Redesigning a nanobody against ferrous iron transport protein A

Target, bacterial ferrous iron transport protein A: MRIQMTTLKELPVGGKALIRKVGGNPVLKKRLLIMGVVPGTRVSVDNVAPLGDPIDIALKGFHLSLRKEEAEFIEVEVL

Starting nanobody (VHH): DVQLQASGGGSVQAGGSLRLSCVASQNISVFGLLGWYRQVPGSQRERVALIVDDEIQYAGSVEGRFTISRDNAKNSIYLQMNNLKPEDSAVYYCRAFGVNDYWGQGTQVTVSS

A model of the two together, with the target as the first chain:
């Protein structure tokens, strides 16, 4: 069980991870921060729609749907 | 800035036990991940035991033999290692991860046959 880094886009359904870094442009980062997507937060992927997005994720206490373009900028450490 | 001080390593014969301690300079309750990792020369650092929020995870190779615990009042993380095997020989690192990522300096565990 080694340290494995990936993005939220690449995390499979049922995958669990810790958010390590939120990248992307400033507008995206601000929106994700307001929604509670921040470093140190545990996240899991509940569902991925047939075309690869939206990606439904669960965070502590709530759920979000992300576009794959948003999820690719969220770096995570696989749990 | 958070400092992590790992201790408790040493040399033991196979079947023996060791208890590792990691003392943080600040409150550990703020970290979403607390854990122990290990590394042998030439390999990548690997997970041994993690506390992620309320959930504990173990590497399959140590499950049933190792126990991770925490004491928030002492800002400490522990790893009780029982029935040690030569394959457990490594430098053991503690980690506290949240907004920032902090690692201890490591403590050597050597298990001889």
């Amino acid at each position: 069980m080694r340290i494995q880094m990936t993005t939220l886009k690449e995390l499979p359904v049922g995958g669990k991870a810790l958010i390590r870094k939120v990248g992307g442009n400033p507008v995206l980062k601000k929106r994700l921060l307001i929604m509670g997507v921040v470093p140190g937060t545990r996240v899991s992927v509940d569902n991925v729609a047939p075309l690869g997005d939206p990606i439904d994720i669960a965070l502590k206490g709530f759920h979000l749907s992300l576009r794959k373009e948003e999820a690719e900028f969220i770096e995570v450490e696989v749990l | 800035d958070v400092q992590l001080q790992a201790s408790g390593g040493g040399s033991v014969q196979a079947g023996g036990s060791l208890r590792l301690s990691c003392v943080a300079s600040q409150n550990i309750s703020v970290f979403g991940l607390l854990g122990w990792y290990r590394q042998v020369p030439g390999s990548q650092r690997e997970r041994v035991a993690l506390i992620v929020d309320d959930e504990i995870q173990y590497a399959g190779s140590v499950e049933g033999r190792f126990t991770i615990s925490r004491d928030n009042a002492k800002n400490s993380i522990y790893l009780q290692m029982n029935n040690l095997k030569p394959e457990d020989s490594a430098v053991y690192y503690c980690r506290a991860f949240g907004v920032n990522d902090y690692w201890g300096q490591g403590t050597q565990v050597t298990v001889s046959s």

The site spans several strands of the target and their neighbouring loops. It offers nonpolar surface at L18, L79 and V38 to G40, charges at K16, R20, R42 and E77, and the N-terminal residues M1 to I3. Both chains are numbered sequentially, without an antibody scheme, and from here on residues belong to the nanobody unless marked as the target's. All structures and effects come from computation, not from experiment. Each step is compared with the parent sequence, the best design up to that point.

1. G32->M + A59->K + D101->K. In CDR1, G32 grazes target G40; A59 in CDR2 has no steady partner; and D101 in CDR3 forms a salt bridge with target R20. The predicted effect is strongly negative, and the nanobody cannot be placed reliably. A lysine facing an arginine is the obvious suspect, since it turns attraction into repulsion, but the other replacements may contribute.

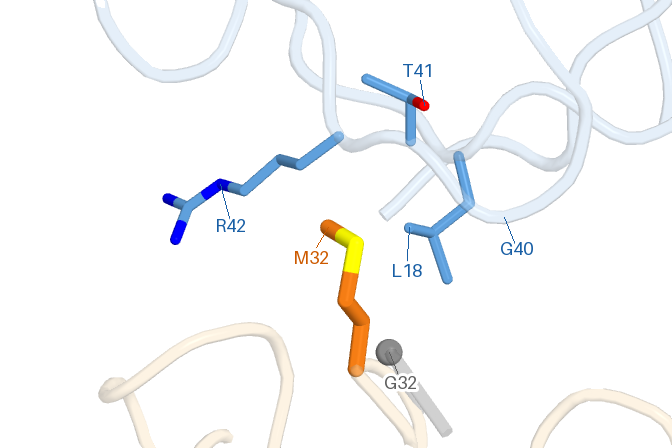
G32->M overlaid on the parent pose near target L18, G40, T41 and R42, with the old side chain gray, the new one orange and the target blue. Each close-up shows one of several predicted models, with close polar atoms joined by dashes; the text follows the consensus of the predictions, so the two can differ.

2. F97->W. This CDR3 phenylalanine lies against target L18 and R20. The replacement has a negative predicted effect and leaves the binding geometry uncertain. The larger indole may not fit the space available in this sequence.

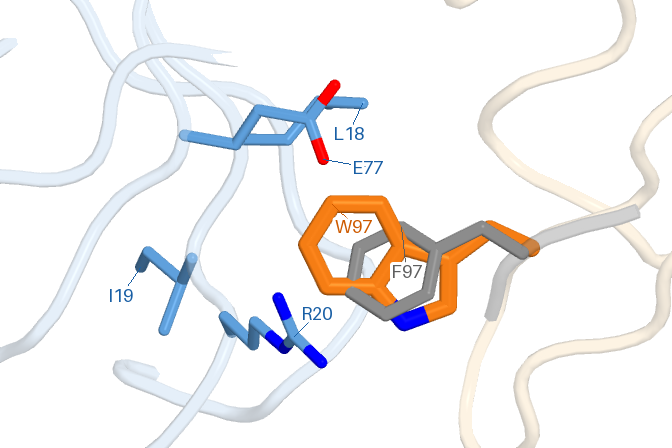
F97->W beside target L18, I19, R20 and E77.

3. G98->Y. The glycine, also in CDR3, only brushes target P39 and G40. Here the predicted effect is positive, and the variant becomes the parent sequence. Y98 rests on target V38, V99 gains a main-chain hydrogen bond with target P39, F97 reaches that same proline, and V52 meets target R42. The ring probably covers nonpolar surface while seating the whole loop more closely.

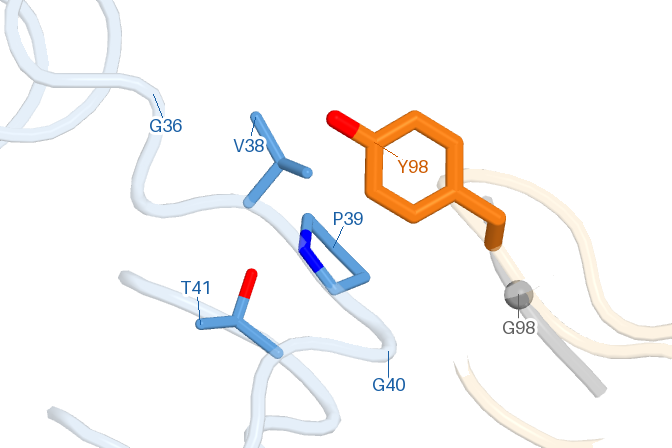
G98->Y with target G36, V38, P39, G40 and T41.

4. A59->R + R95->W. A59 now touches target M1, while R95 in CDR3 pairs with target E77 despite lying near the like charge of target R20. The predicted effect is negative by a wide margin, with no dependable placement. Losing the salt bridge and adding bulk could explain it, though neither replacement is tested alone.

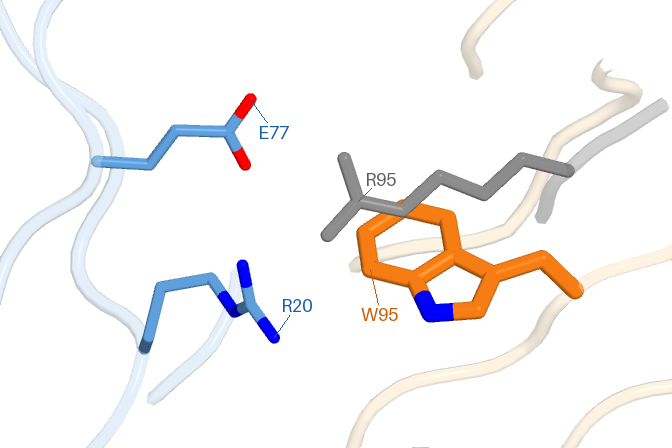
R95->W near target R20 and E77.

5. F97->W, this time with Y98 alongside. The phenyl ring contacts target L18, R20, P39 and G40. The result is a strongly negative predicted effect, and no clear binding mode emerges. With its present neighbours, the position seems to leave little room for a larger ring.

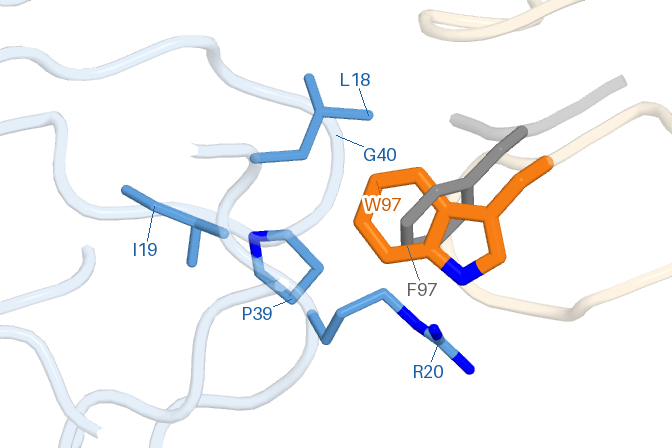
F97->W among target L18, I19, R20, P39 and G40.

6. Q57->Y + V99->I. Q57 in CDR2 hardly reaches target L79; V99 touches target V38 and bonds to the backbone of target P39. Together they have a positive predicted effect, and both enter the parent sequence. Y57 lies on target L79 and hydrogen-bonds to target R42, while I99 keeps the valine's contacts. E55 gains a salt bridge with target K16, and Q44 loses contact with target R2. Either side chain may help by covering more nonpolar surface.

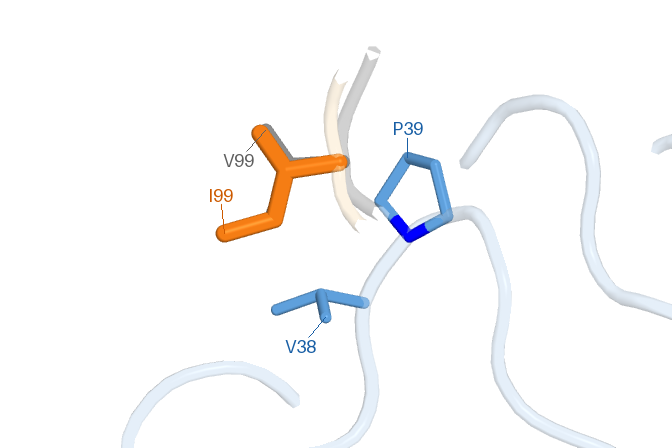
V99->I next to target V38 and P39.

7. R95->Q. The arginine bridges to target E77 and sits close to target R20. On its own, this replacement has a large negative predicted effect. Q95 merely skims target R20. Framework R47 takes up target E77 but loses its backbone bond to target M1, and D53 engages target R42 and K60. The salt bridge from position 95 apparently outweighs any repulsion between the arginines.

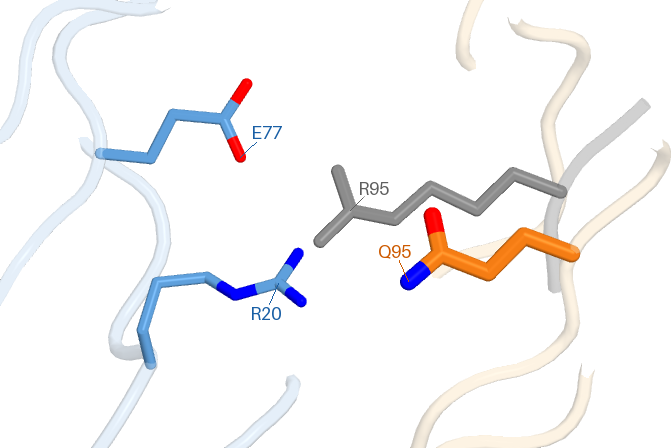
R95->Q with target R20 and E77.

8. E55->T + D101->E. E55 in CDR2 forms salt bridges with target K16 and R42, and D101 with target R20. The predicted effect is about neutral, so the parent sequence stays. T55 hydrogen-bonds to target R42, and E101 preserves the bridge to target R20. Both arginines keep a polar partner, which may be enough, although opposing effects could also cancel.

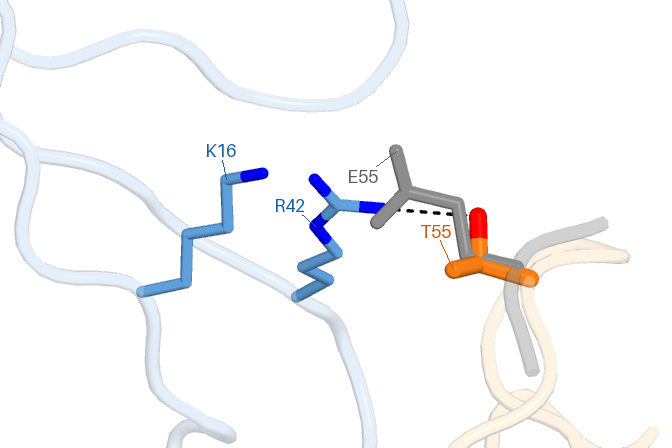
E55->T near target K16 and R42.

9. D53->Y + D101->Y. D53 in CDR2 makes glancing contact with target R42 and K60, and D101 pairs with target R20. The predicted effect is sharply negative, and the model finds no convincing arrangement. Trading two acids for bulky rings probably suits this basic surface poorly, especially where a salt bridge is lost.

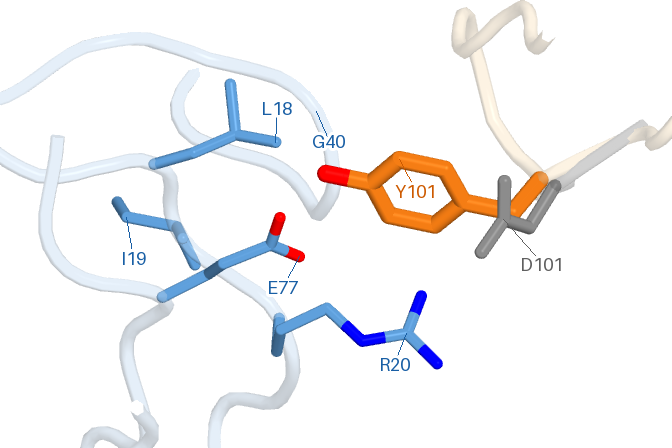
D101->Y overlaid on the parent pose, with target L18, I19, R20, G40 and E77.

10. Y57->T + F97->N. Y57 engages target R42 and L79, and F97 covers target L18, R20, P39 and G40. This pair is strongly negative in its predicted effect, with no trustworthy structure to inspect. Small polar side chains presumably cannot replace the packing of the two rings.

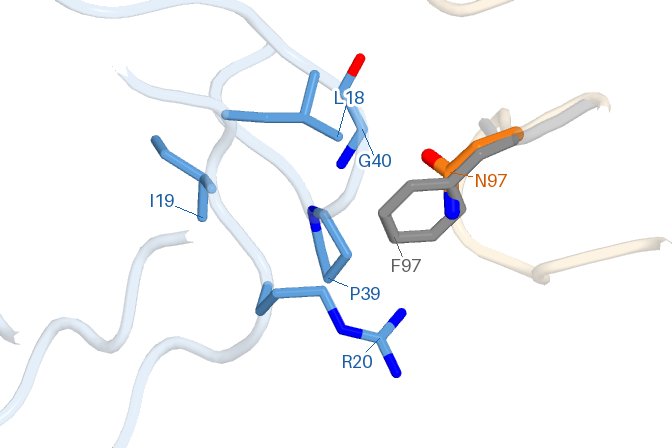
F97->N overlaid on the parent pose, with target L18, I19, R20, P39 and G40.

11. Y57->R + D101->G. The tyrosine contacts target R42 and L79; the aspartate pairs with target R20. A large negative predicted effect follows, and the orientation is unresolved. Both changes make the nanobody more positive opposite target arginines, a plausible cause that cannot be assigned to either alone.

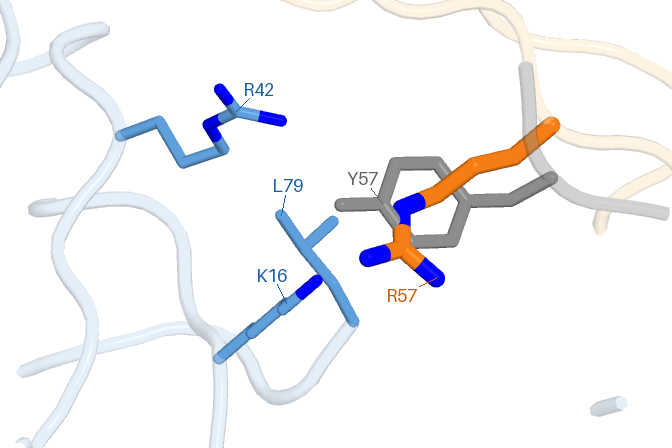
Y57->R beside target K16, R42 and L79.

12. G32->I + Y98->S. G32 just reaches target G40, while Y98 lies across target V38 and T41. The predicted effect is strongly negative. I32 does contact target L18 and G40, but S98 only grazes target G40. F97 loses target P39 and G40, and Y57 leaves target L79, although Q44 and W103 gain contacts at the target's N-terminus. Removing the tyrosine likely undoes the seating seen in step 3, and I32 may also crowd the loop.

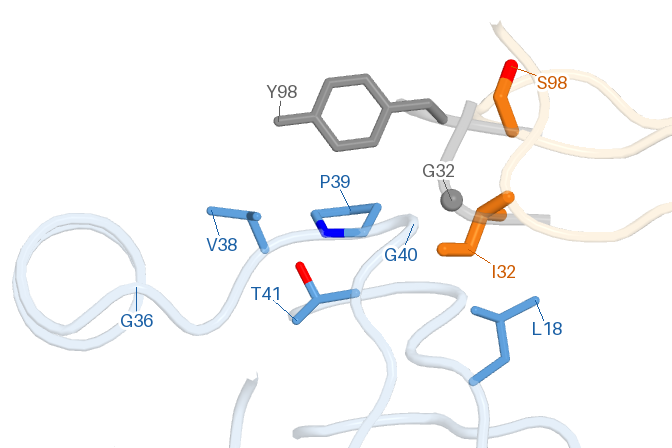
Y98->S + G32->I with target L18, V38, P39, G40 and T41.

13. R95->V + F97->Y + D101->E. R95 and D101 bridge to target E77 and R20 respectively, and F97 covers the patch around target L18. The combined predicted effect is heavily negative, with no reliable complex. Given step 7, losing R95 could suffice, so this says little about tyrosine at 97.

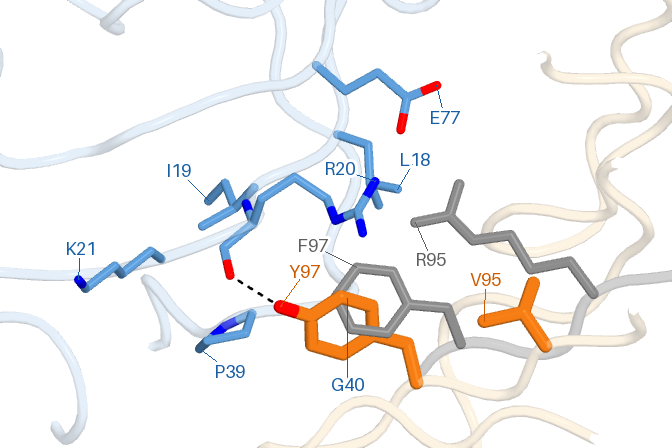
F97->Y + R95->V near target L18, R20, P39, G40 and E77.

14. L33->V + F97->W + D101->E. L33 in CDR1 touches target L18, F97 spans target L18, R20, P39 and G40, and D101 pairs with target R20. The predicted effect is positive, and all three pass into the parent sequence. W97 keeps the old contacts and adds target I19 and E77, V33 touches target L18 and G40, and E101 holds the salt bridge. V52 shifts from target L79 to target L18, and E55 loses target K16. The smaller valine may make room for the indole disfavored in steps 2 and 5, but E101 and the replacements from step 6 could also matter.

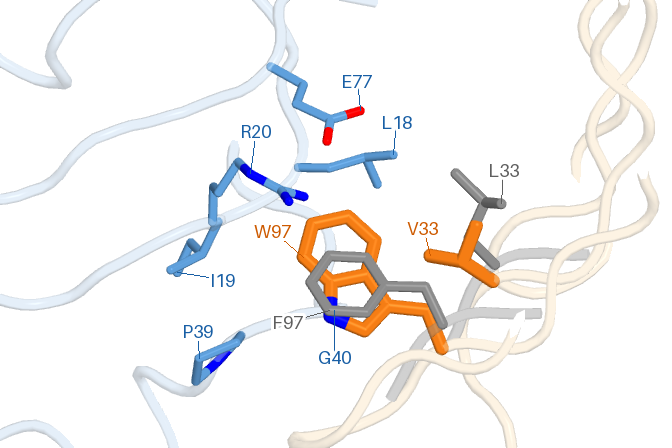
F97->W + L33->V with target L18, I19, R20, P39, G40 and E77.

15. Y58->K + I99->F. Y58 in CDR2 has no lasting target contact; I99 sits against target V38 and bonds to the backbone of target P39. The predicted effect comes out negative. K58 finds no steady partner either, and F99 keeps the backbone bond but loses target V38. W97 leaves target E77, while Y37 and Y57 gain hydrogen bonds to target E77 and R42. A branched aliphatic residue may fit position 99 better, though an indirect cost from K58 remains possible.

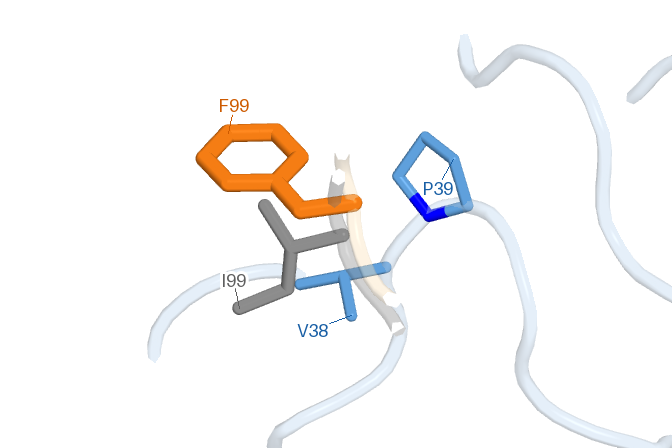
I99->F beside target V38 and P39.

16. Y57->I. In this parent sequence the tyrosine rests on target L79 without its earlier hydrogen bond. The predicted effect is essentially nil, and Y57 is retained. Isoleucine touches the same leucine, suggesting that nonpolar contact matters more here than the ring or its hydroxyl.

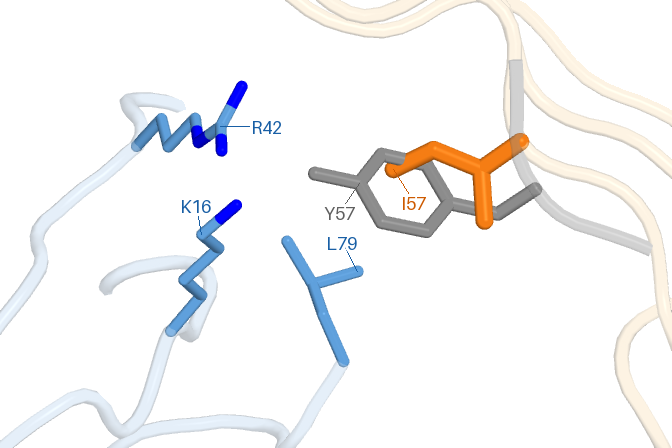
Y57->I with target K16, R42 and L79.

17. V52->F. This CDR2 valine sits against target L18 and R42. Enlarging it has a negative predicted effect. F52 contacts target R42 and L79 but not target L18, Y57 loses target L79, and D53 meets target K60. The ring appears to displace a neighbour's contact while giving up one of its own.

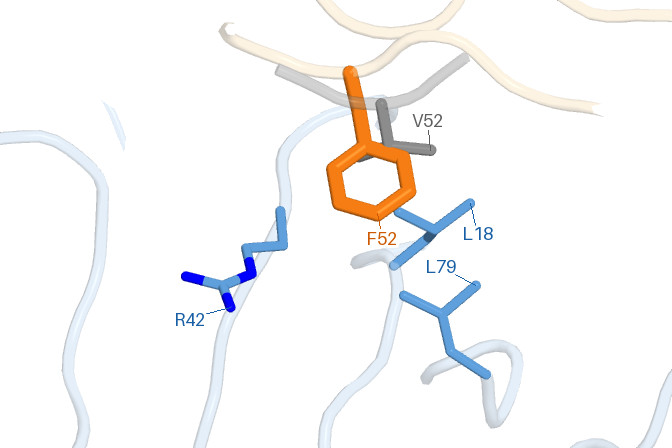
V52->F among target L18, R42 and L79.

18. V52->I + R95->Y + E101->Y. V52 touches target L18 and R42, while R95 and E101 pair with target E77 and R20. The predicted effect is severely negative, and no definite pose results. Removing both CDR3 salt bridges is the likely cause, leaving the isoleucine's own effect unknown.

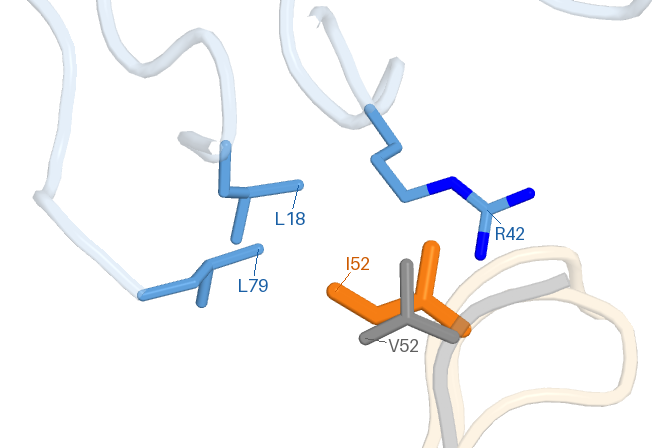
V52->I near target L18, R42 and L79.

19. G32->S + D53->F + A59->R. G32 and D53 lightly touch target G40 and K60 respectively, and A59 has no stable contact. The predicted effect is strongly negative, with the placement uncertain. The sparse contacts of the old residues do not explain so large a loss.

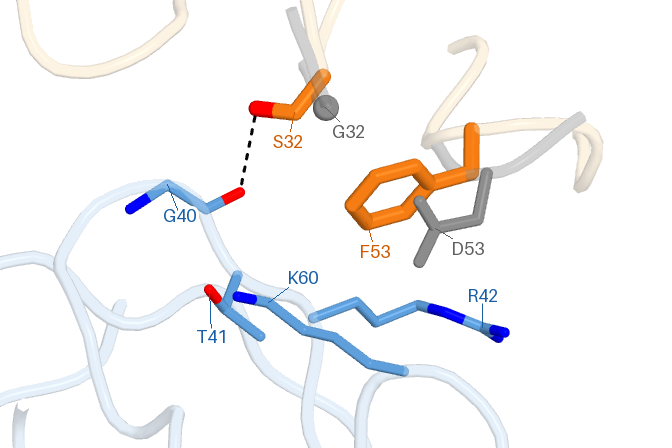
D53->F + G32->S with target G40, T41, R42 and K60.

The best design overall is the one from step 14: DVQLQASGGGSVQAGGSLRLSCVASQNISVFGVLGWYRQVPGSQRERVALIVDDEIYYAGSVEGRFTISRDNAKNSIYLQMNNLKPEDSAVYYCRAWYINEYWGQGTQVTVSS

It carries L33->V + Q57->Y + F97->W + G98->Y + V99->I + D101->E. Relative to the starting nanobody, the predicted effect is strongly positive, though confidence in the modelled interface is only moderate.

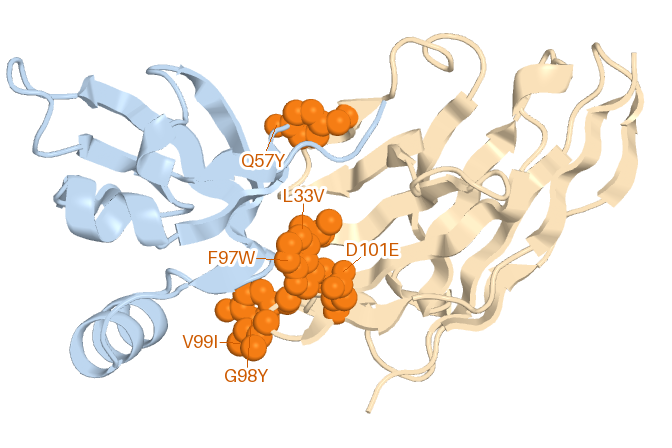
The final complex, with the target pale blue, the nanobody pale orange and side chains that differ from the start as orange spheres.

Against this target, the predictions favor a hydrophobic CDR3 segment flanked by complementary charges. R95 should pair with target E77, and an aspartate or glutamate at 101 with target R20. Between them, position 97 suits an aromatic ring over target L18: phenylalanine, or tryptophan in the background containing V33 and E101. Tyrosine at 98 and valine or isoleucine at 99 cover target V38, with the backbone of 99 bonded to target P39.

Around that core, the models favor compact aliphatic residues at 33 and 52, a polar partner for target R42 at 55, and tyrosine or isoleucine at 57 against target L79. Framework Y37, E46 and R47 hold the target's N-terminus, with R47 also reaching its C-terminus, although none of them is varied. The predictions argue against losing either CDR3 salt bridge, adding positive charge opposite the target's arginines, putting small polar residues at 97 or 98, or placing phenylalanine at 52 or 99. Replacements at 32, 53 and 59 occur only in unfavorable combinations, so, like several of these warnings, they call for caution without identifying a single culprit.